# Binding a mixed charged and nonpolar surface on RimO

A surface that mixes charged and nonpolar side chains poses a chemical problem: covering hydrocarbon is favorable, but stripping water from the neighboring charges is costly. The target here, the N-terminal MTTase domain of the ribosomal protein uS12 methylthiotransferase RimO from Caldicellulosiruptor saccharolyticus, presented such a surface. All structures and effects on binding were computational judgments drawn from a model of the interface, and none was measured.

Target sequence: VKVGFVSLGCNKNLVDSEIMMGACKEAGFEITPNAEDADVIVINTCGFINDAKQESIDTILEMAEYKNKKCKFLIVTGCLSQRYKDDILKELPEVDAILGVKEMLKLPNVIKKLYE

Starting minibinder, 93 residues: GRRLRRALRAYRRVILKMVMAGLTPTDTAKDLVRFILRALRDGRIDPREARRRIRRSARDVARTLRGDGRELAREYRRALRELREAIREELAQ

Backbone model:
């Protein structure tokens, strides 16, 4: 199972993505730099300013298109997803799970659960 | 399909902007998105249903976005127009 990460916005999100990558590697998942190769795509969103919100929205919609190809599960995390969780789940059925910022270390377990 | 996928993405972006601004998108807008997603999956578009759904969505924007939503209403109409043109191109192939 290959997991691809898309990290948006700020240095904090990059650090958080590296932590999640490490947790996924420890759980036995392979990390890929290429979205078209990923079985699971994880988007670490930013919602701090309006430009970052726009970039996060555009990225979620762009990555959702990979679910027509190889991508089986799309997971959204970060501060935009924490603030707009219910809206995202309601309007974007392609999104299989949302993790709040405090839930990021649960990512490997969330992936395992989606495969059950 | 590439133009149709891009046009659908632009339309869905406006819907999400509405939601994040506290507005509720209509069932008509959600139904149009679902229709196009099915059409892309299946590789074909029913032209009568496409025309009906586009017209319904265009009518609903005036009721949904008044006053404070004039910029969003313009974005919505622009995205819907592009979606109509992308459907027309798809049917011509």

Each variant was made from the best design so far, called the template, and compared with it. The starting design had no reliably predicted position on the target.

## The first helix and its neighbors

The change I15R, in the binder's first helix, increased predicted affinity and became part of the template. The complex now had a defined arrangement, in which Arg15 formed a salt bridge with target Glu91. Pairing opposite charges may have helped settle the binder at this stage, although that did not establish a lasting need for the bridge.

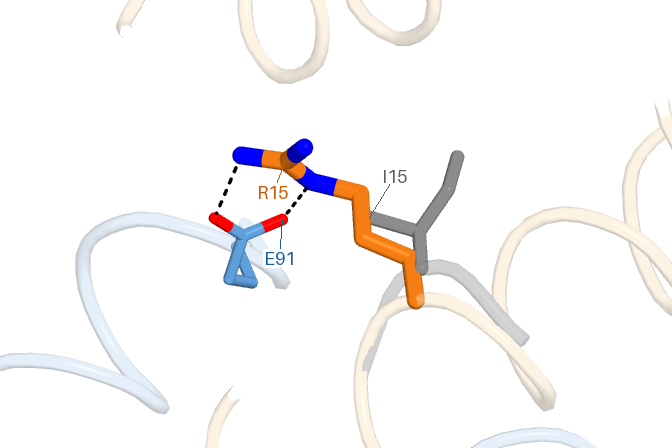
I15R beside target Glu91, with the old side chain in gray, the new one in orange and the target in blue. Here and below, any dashes link polar atoms that lie close in one sampled model; some don't hold up in repeat predictions, and the text doesn't count them.

V19S with M20S was predicted to be harmful, and the pair was dropped. Binder Val19 had rested against target Asp87 and Glu91, while Met20 had covered target Ile57, Leu80 and Tyr84 and made a backbone hydrogen bond to that tyrosine. With serines, the binder could no longer be placed reliably. Loss of nonpolar surface was a likely cause, though neither change was tested alone.

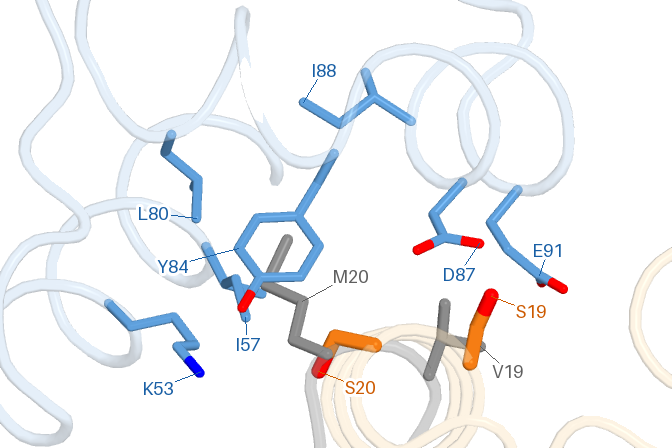
V19S and M20S among target Ile57, Leu80, Tyr84, Asp87 and Glu91.

In the second helix, L37N lowered predicted affinity and was not kept. Leu37 had only grazed target Pro93 and Glu94, yet the asparagine variant lacked a dependable binding mode. So light a contact hardly explained the result; asparagine, a poor helix former, may have disturbed the binder itself.

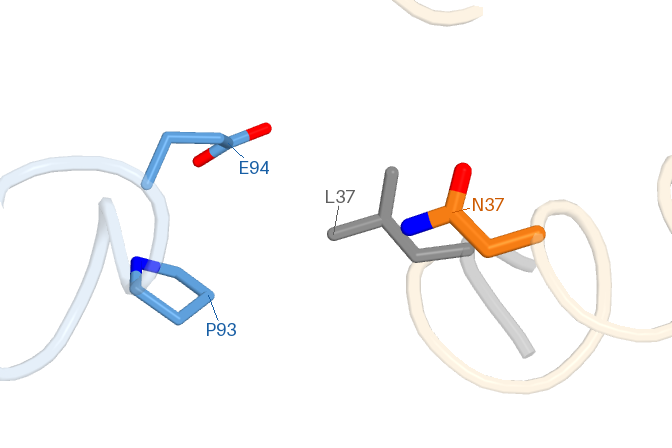
L37N next to target Pro93 and Glu94.

Combining R12V and V19H caused a large decrease in predicted affinity, so the template stayed. Binder Arg12 had lain against target Leu61, hydrogen-bonded to the backbone of Glu91 and paired with Glu94. Valine could supply neither polar interaction, and histidine put a larger, more polar group at position 19. Either could have contributed to the uncertain docking that followed.

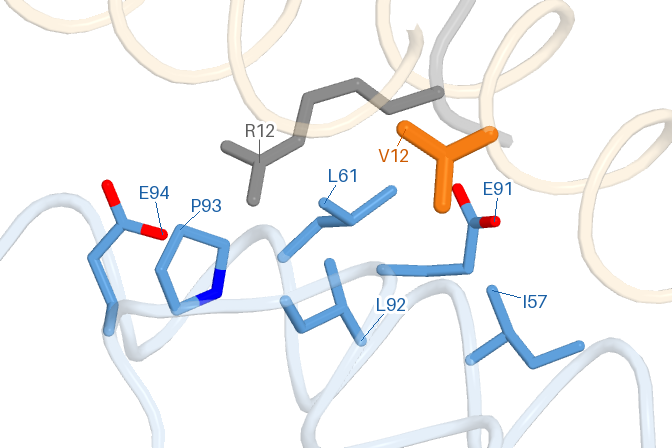
R12V with target Leu61, Glu91 and Glu94 nearby.

K17R with M20G was predicted to be harmful and was also set aside. Binder Lys17 had touched target Gln54, and Met20 had reached the nonpolar patch around target Ile57, but the variant had no trustworthy placement. Glycine removes the side chain and loosens helices, making it the likelier, though unproven, cause.

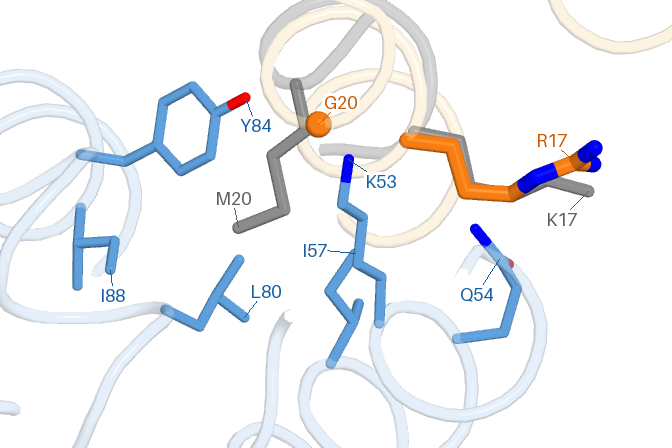
K17R and M20G facing target Gln54, Ile57, Leu80 and Tyr84.

## The Tyr84 patch and the start of the first helix

Predicted affinity increased with M20F, which was carried forward. Phe20 kept methionine's contacts with target Ile57, Leu80 and Tyr84, including the backbone hydrogen bond, and also reached Ile88. Binder Val19 gained contact with target Tyr84, while binder Leu16 lost contact with target Glu91. A broad, rigid ring probably covered this patch better than a flexible chain.

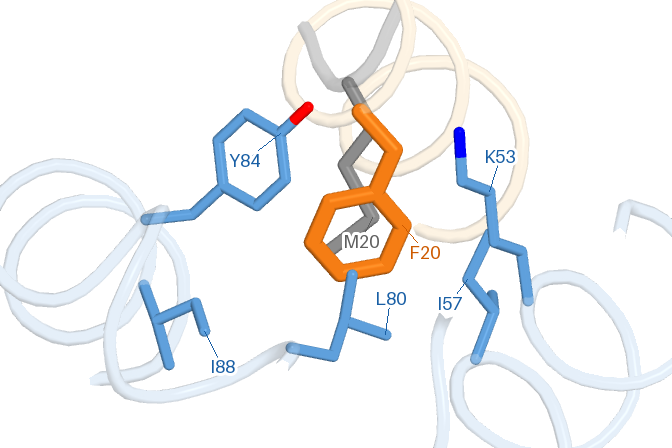
M20F against target Ile57, Leu80, Tyr84 and Ile88.

R5H, near the binder's N-terminus, was predicted to be harmless but offered no gain and was not adopted. Arg5 had only brushed target Asn68, and histidine found no consistent partner. There was apparently little to lose there in this template.

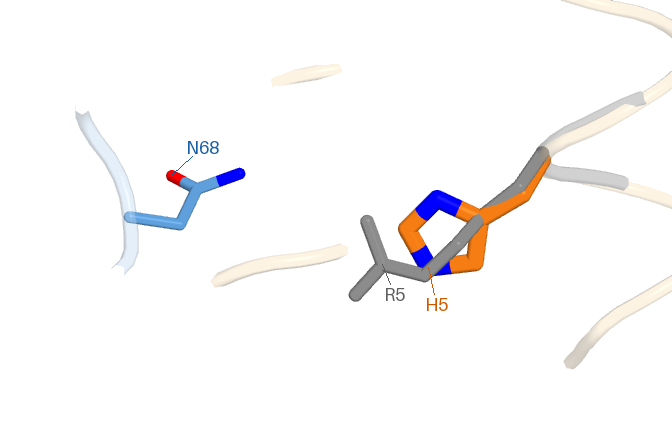
R5H near target Asn68.

F20I sharply decreased predicted affinity, and phenylalanine stayed. Without the ring that had spanned target Ile57, Leu80, Tyr84 and Ile88, the binder had no convincing placement. Hydrophobicity alone seemed insufficient: isoleucine, which branches close to the backbone, probably lacked the reach of methionine or phenylalanine.

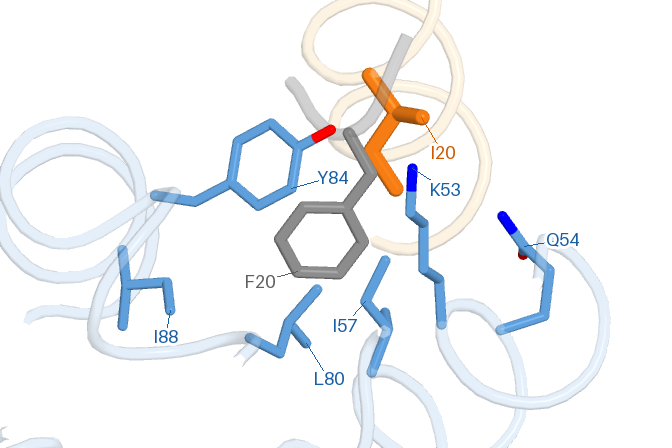
F20I at the patch formed by target Ile57, Leu80, Tyr84 and Ile88.

## The target's Pro93 loop and adjoining helices

Together, R12Q and K30R were predicted to be helpful, and both entered the template. Gln12 retained the contact with target Leu61 and the hydrogen bond to the Glu91 backbone, added Leu92, and replaced the Glu94 salt bridge with a hydrogen bond. In the second helix, Arg30 touched target Lys90 as lysine had, now with the like charges close together.

Elsewhere, binder Arg5 and Arg9 gained salt bridges to target Glu65 and Glu94, respectively. Binder Arg13 gained contact with target Leu61 as binder Leu16 lost it, and Phe20 lost its backbone hydrogen bond. The benefit may have come from this broad resettling and could not be assigned to either change.

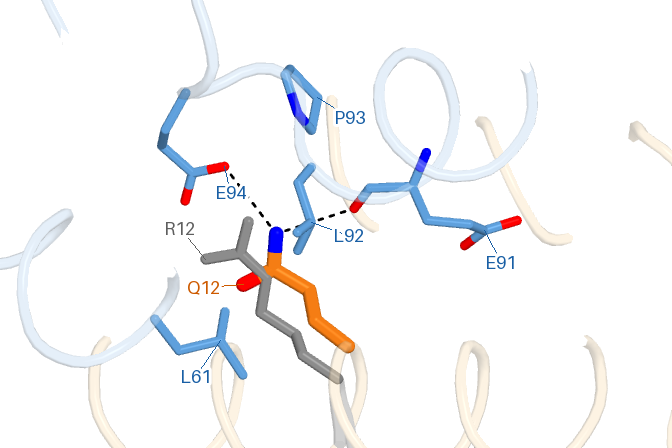
R12Q among target Leu61, Glu91, Leu92 and Glu94.

The L37F variant had lower predicted affinity and was discarded. Both side chains lay against target Pro93 and Glu94, but the first helix lost the bridge from Arg5 to target Glu65, along with the contacts of Arg9 with target Leu61 and Lys17 with target Gln54. The bulkier ring may have shifted the whole binder.

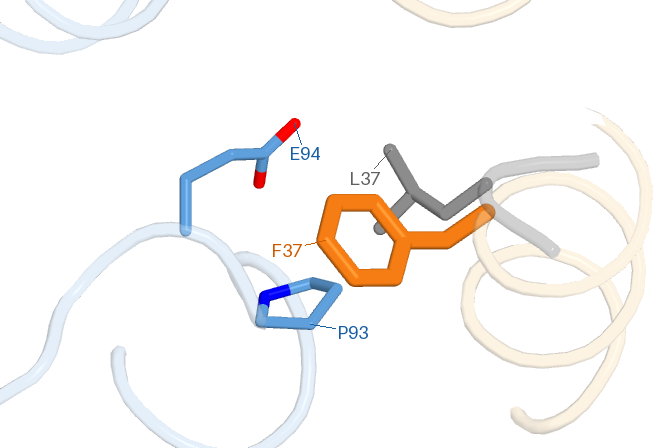
L37F beside target Pro93 and Glu94.

K17N left predicted affinity about the same, and the template kept lysine. Asparagine hydrogen-bonded to target Gln54, which lysine had simply leaned against. A new hydrogen bond often replaces one to water, which could explain the even trade.

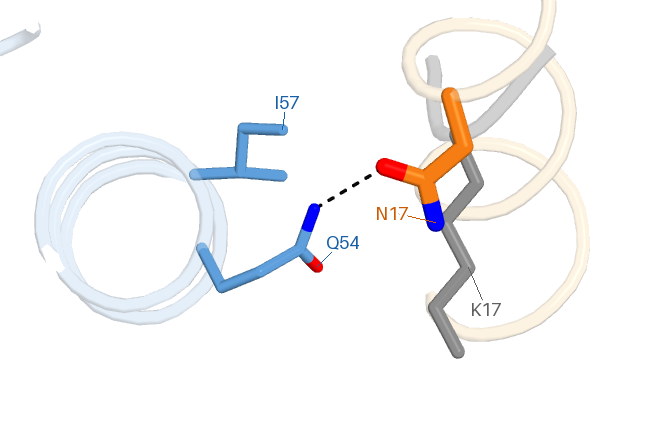
K17N near target Gln54 and Ile57.

Pairing R5Y with K17N decreased predicted affinity, and neither was retained. Asn17 again bonded to target Gln54. Tyr5 still touched target Glu65 but exchanged arginine's salt bridge for a hydrogen bond to its backbone, and binder Arg9 also lost its bridge to that glutamate. Since K17N alone had been neutral, R5Y was the probable cause, perhaps through weaker charge pairing.

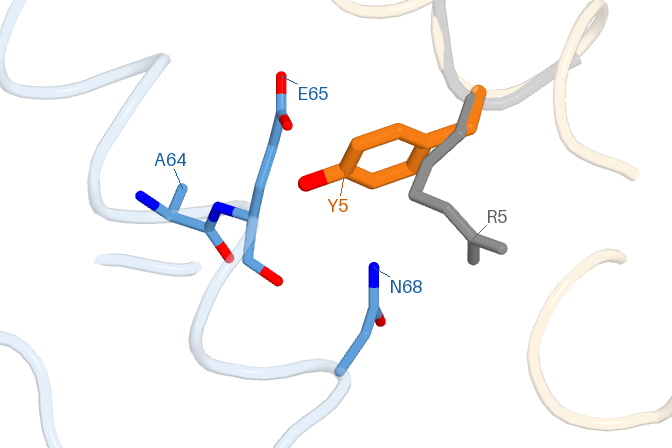
R5Y alongside target Ala64, Glu65 and Asn68.

F20Y with D27Q was predicted to be very harmful and was rejected. In the template, Phe20 contacted target Lys53, Ile57 and Tyr84, whereas Asp27, in the second helix, scarcely reached target Lys90. The variant could not be docked with confidence. Burying a tyrosine hydroxyl may have been costly, but an effect of D27Q could not be excluded.

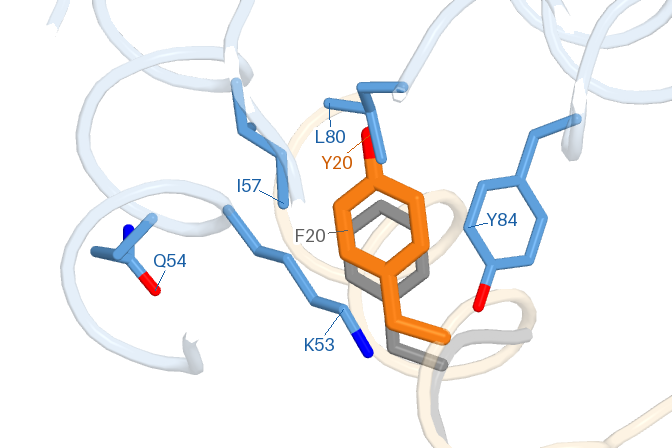
F20Y facing target Lys53, Ile57, Leu80 and Tyr84.

L16M, in the first helix, raised predicted affinity and gave a new template. Leucine had touched target Ile57, Glu91 and Leu92; methionine kept Ile57 and Glu91. Binder Arg13 lost contact with target Leu61, but binder Arg30 now lay against target Glu91 and formed a salt bridge with it. The unbranched methionine may have let the second helix settle more favorably.

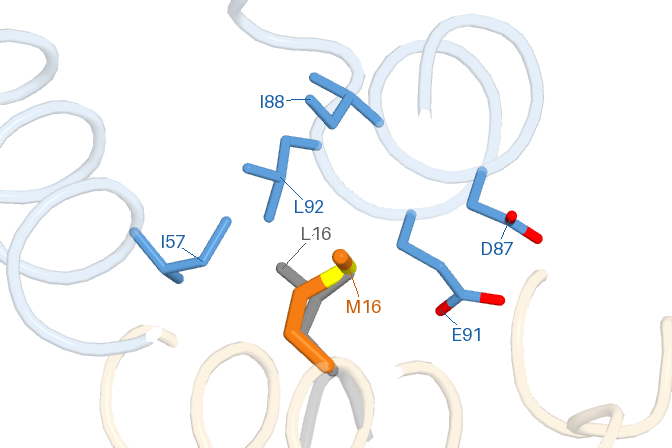
L16M among target Ile57, Glu91 and Leu92.

## The target's acidic stretch from Asp58 to Glu65

Predicted affinity fell with R9D and R13F, so both were left behind. Asp9 still touched target Leu61 but placed a negative charge near Glu65 and Glu94, the former salt-bridge partners of binder Arg9. Phe13 traded a bridge to target Asp58 for contacts with Gln54, Ile57 and Asp58.

Binder Arg5 gained contact with target Glu65 and a bridge to Glu94, and binder Met16 reached target Leu92, while binder Lys17 lost target Gln54. Repulsion at position 9 plausibly outweighed the gains, although it was not tested separately.

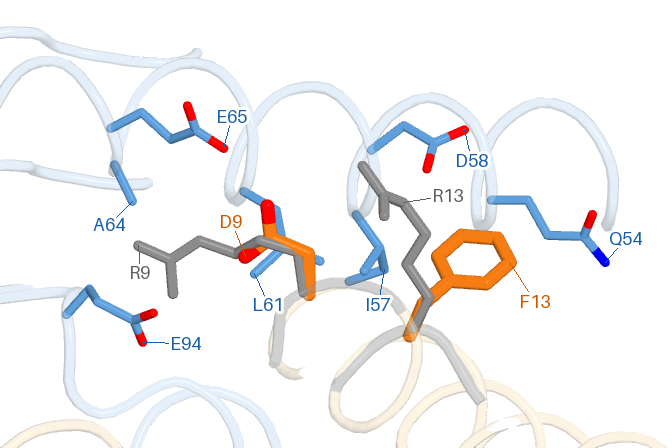
R9D and R13F opposite target Gln54, Asp58, Leu61, Glu65 and Glu94.

R13T was predicted to be roughly neutral, and the template was unchanged. Threonine gave up the bridge to target Asp58 and only skimmed Gln54, Asp58 and Leu61. Binder Arg9 lost its bridge to target Glu94, while the charge of binder Arg30 was no longer close to target Lys90. Either these bridges were worth little, or reduced repulsion offset their loss.

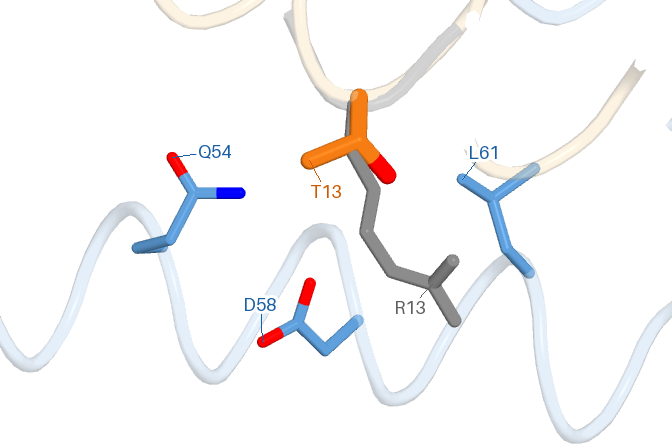
R13T near target Gln54, Asp58 and Leu61.

R9K with R15L increased predicted affinity, and both changes were carried forward. Lys9 kept the contact with target Leu61 and the bridge to Glu65, but not the bridge to Glu94. Leu15 gave up arginine's bridge to target Glu91 and hardly touched it, while binder Met16 regained target Leu92. These contacts did not readily explain the gain. Possibly Arg15 had become dispensable once binder Arg30 paired with the same glutamate.

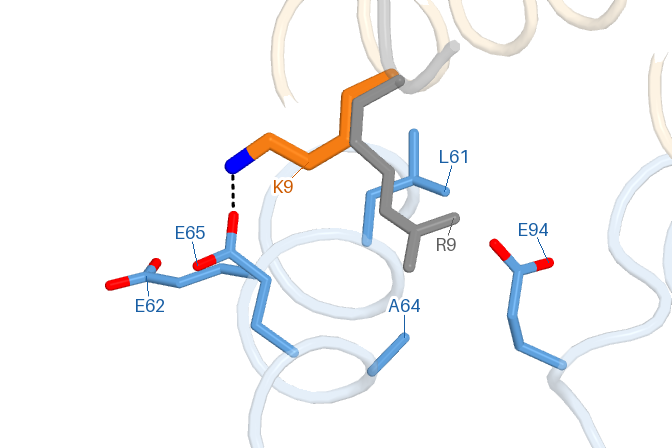
R9K with target Leu61, Glu65 and Glu94.

## Around target Glu91 and Pro93

In the second helix, V33R produced a large drop in predicted affinity and was not kept. Valine had sat against target Pro93, whereas arginine formed a salt bridge with target Glu94. Binder Arg34 and Leu37 both lost contact with the proline, and Arg34 lost its hydrogen bond to the backbone of target Lys90. The new charge pair apparently could not repay a disrupted fit around the loop.

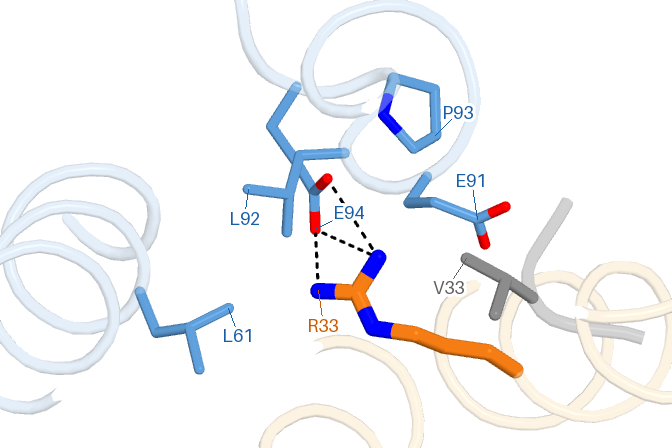
V33R beside target Glu91, Leu92, Pro93 and Glu94.

L15Y was predicted to be strongly harmful, so leucine remained. Tyrosine made fuller contact with target Glu91 than leucine had, which did not account for the loss. A rigid ring may have been harder to accommodate there than leucine or flexible arginine.

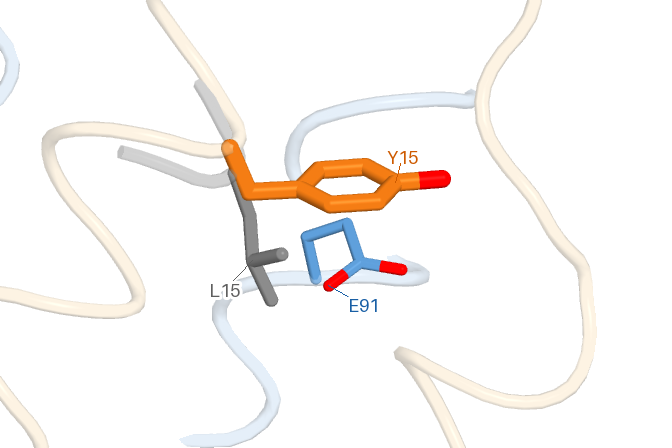
L15Y next to target Glu91.

## The interface as a whole

The best design was the template produced by R9K with R15L. Relative to the start, it carried R9K, R12Q, I15L, L16M, M20F and K30R, with far higher predicted affinity and a confidently modelled interface.

Final sequence: GRRLRRALKAYQRVLMKMVFAGLTPTDTARDLVRFILRALRDGRIDPREARRRIRRSARDVARTLRGDGRELAREYRRALRELREAIREELAQ

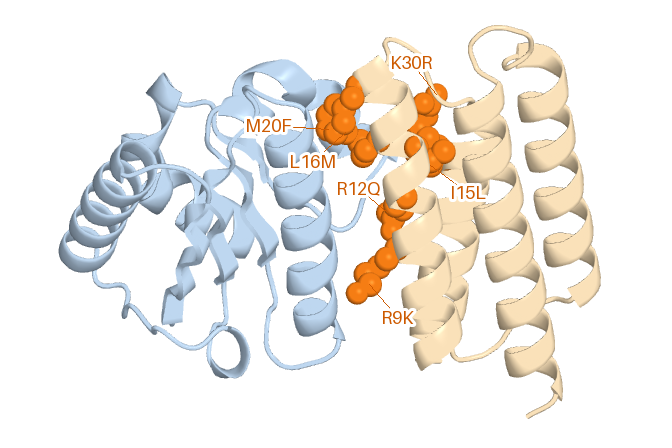
The whole final complex, with the target in pale blue, the binder in pale orange and side chains that differ from the start as orange spheres.

The predictions favored a nonpolar center on the binder's first helix. Phe20 covered target Lys53, Ile57, Leu80 and Tyr84, supported by compact Val19 against target Tyr84 and Asp87 and flexible Met16 against target Ile57, Glu91 and Leu92. On the second helix, they favored modest aliphatic side chains, Val33 and Leu37, around target Pro93.

The preferred design surrounded these contacts with polar partners. Binder Gln12 and Arg34 hydrogen-bonded to the target backbone at Glu91 and Lys90, and positive side chains at binder positions 9 and 30 paired with target Glu65 and Glu91. Binder positions 13 and 17 tolerated smaller neutral residues.

The predictions argued against isoleucine at binder position 20, arginine at 33, tyrosine at 15, and asparagine or phenylalanine at 37. Less directly, paired changes warned against tiny or hydroxyl-bearing residues at 20, valine at 12, tyrosine at 5 and an acid at 9. Overall, they favored a close fit on the target's nonpolar patch and proline loop, with charge pairs added only where that fit survived.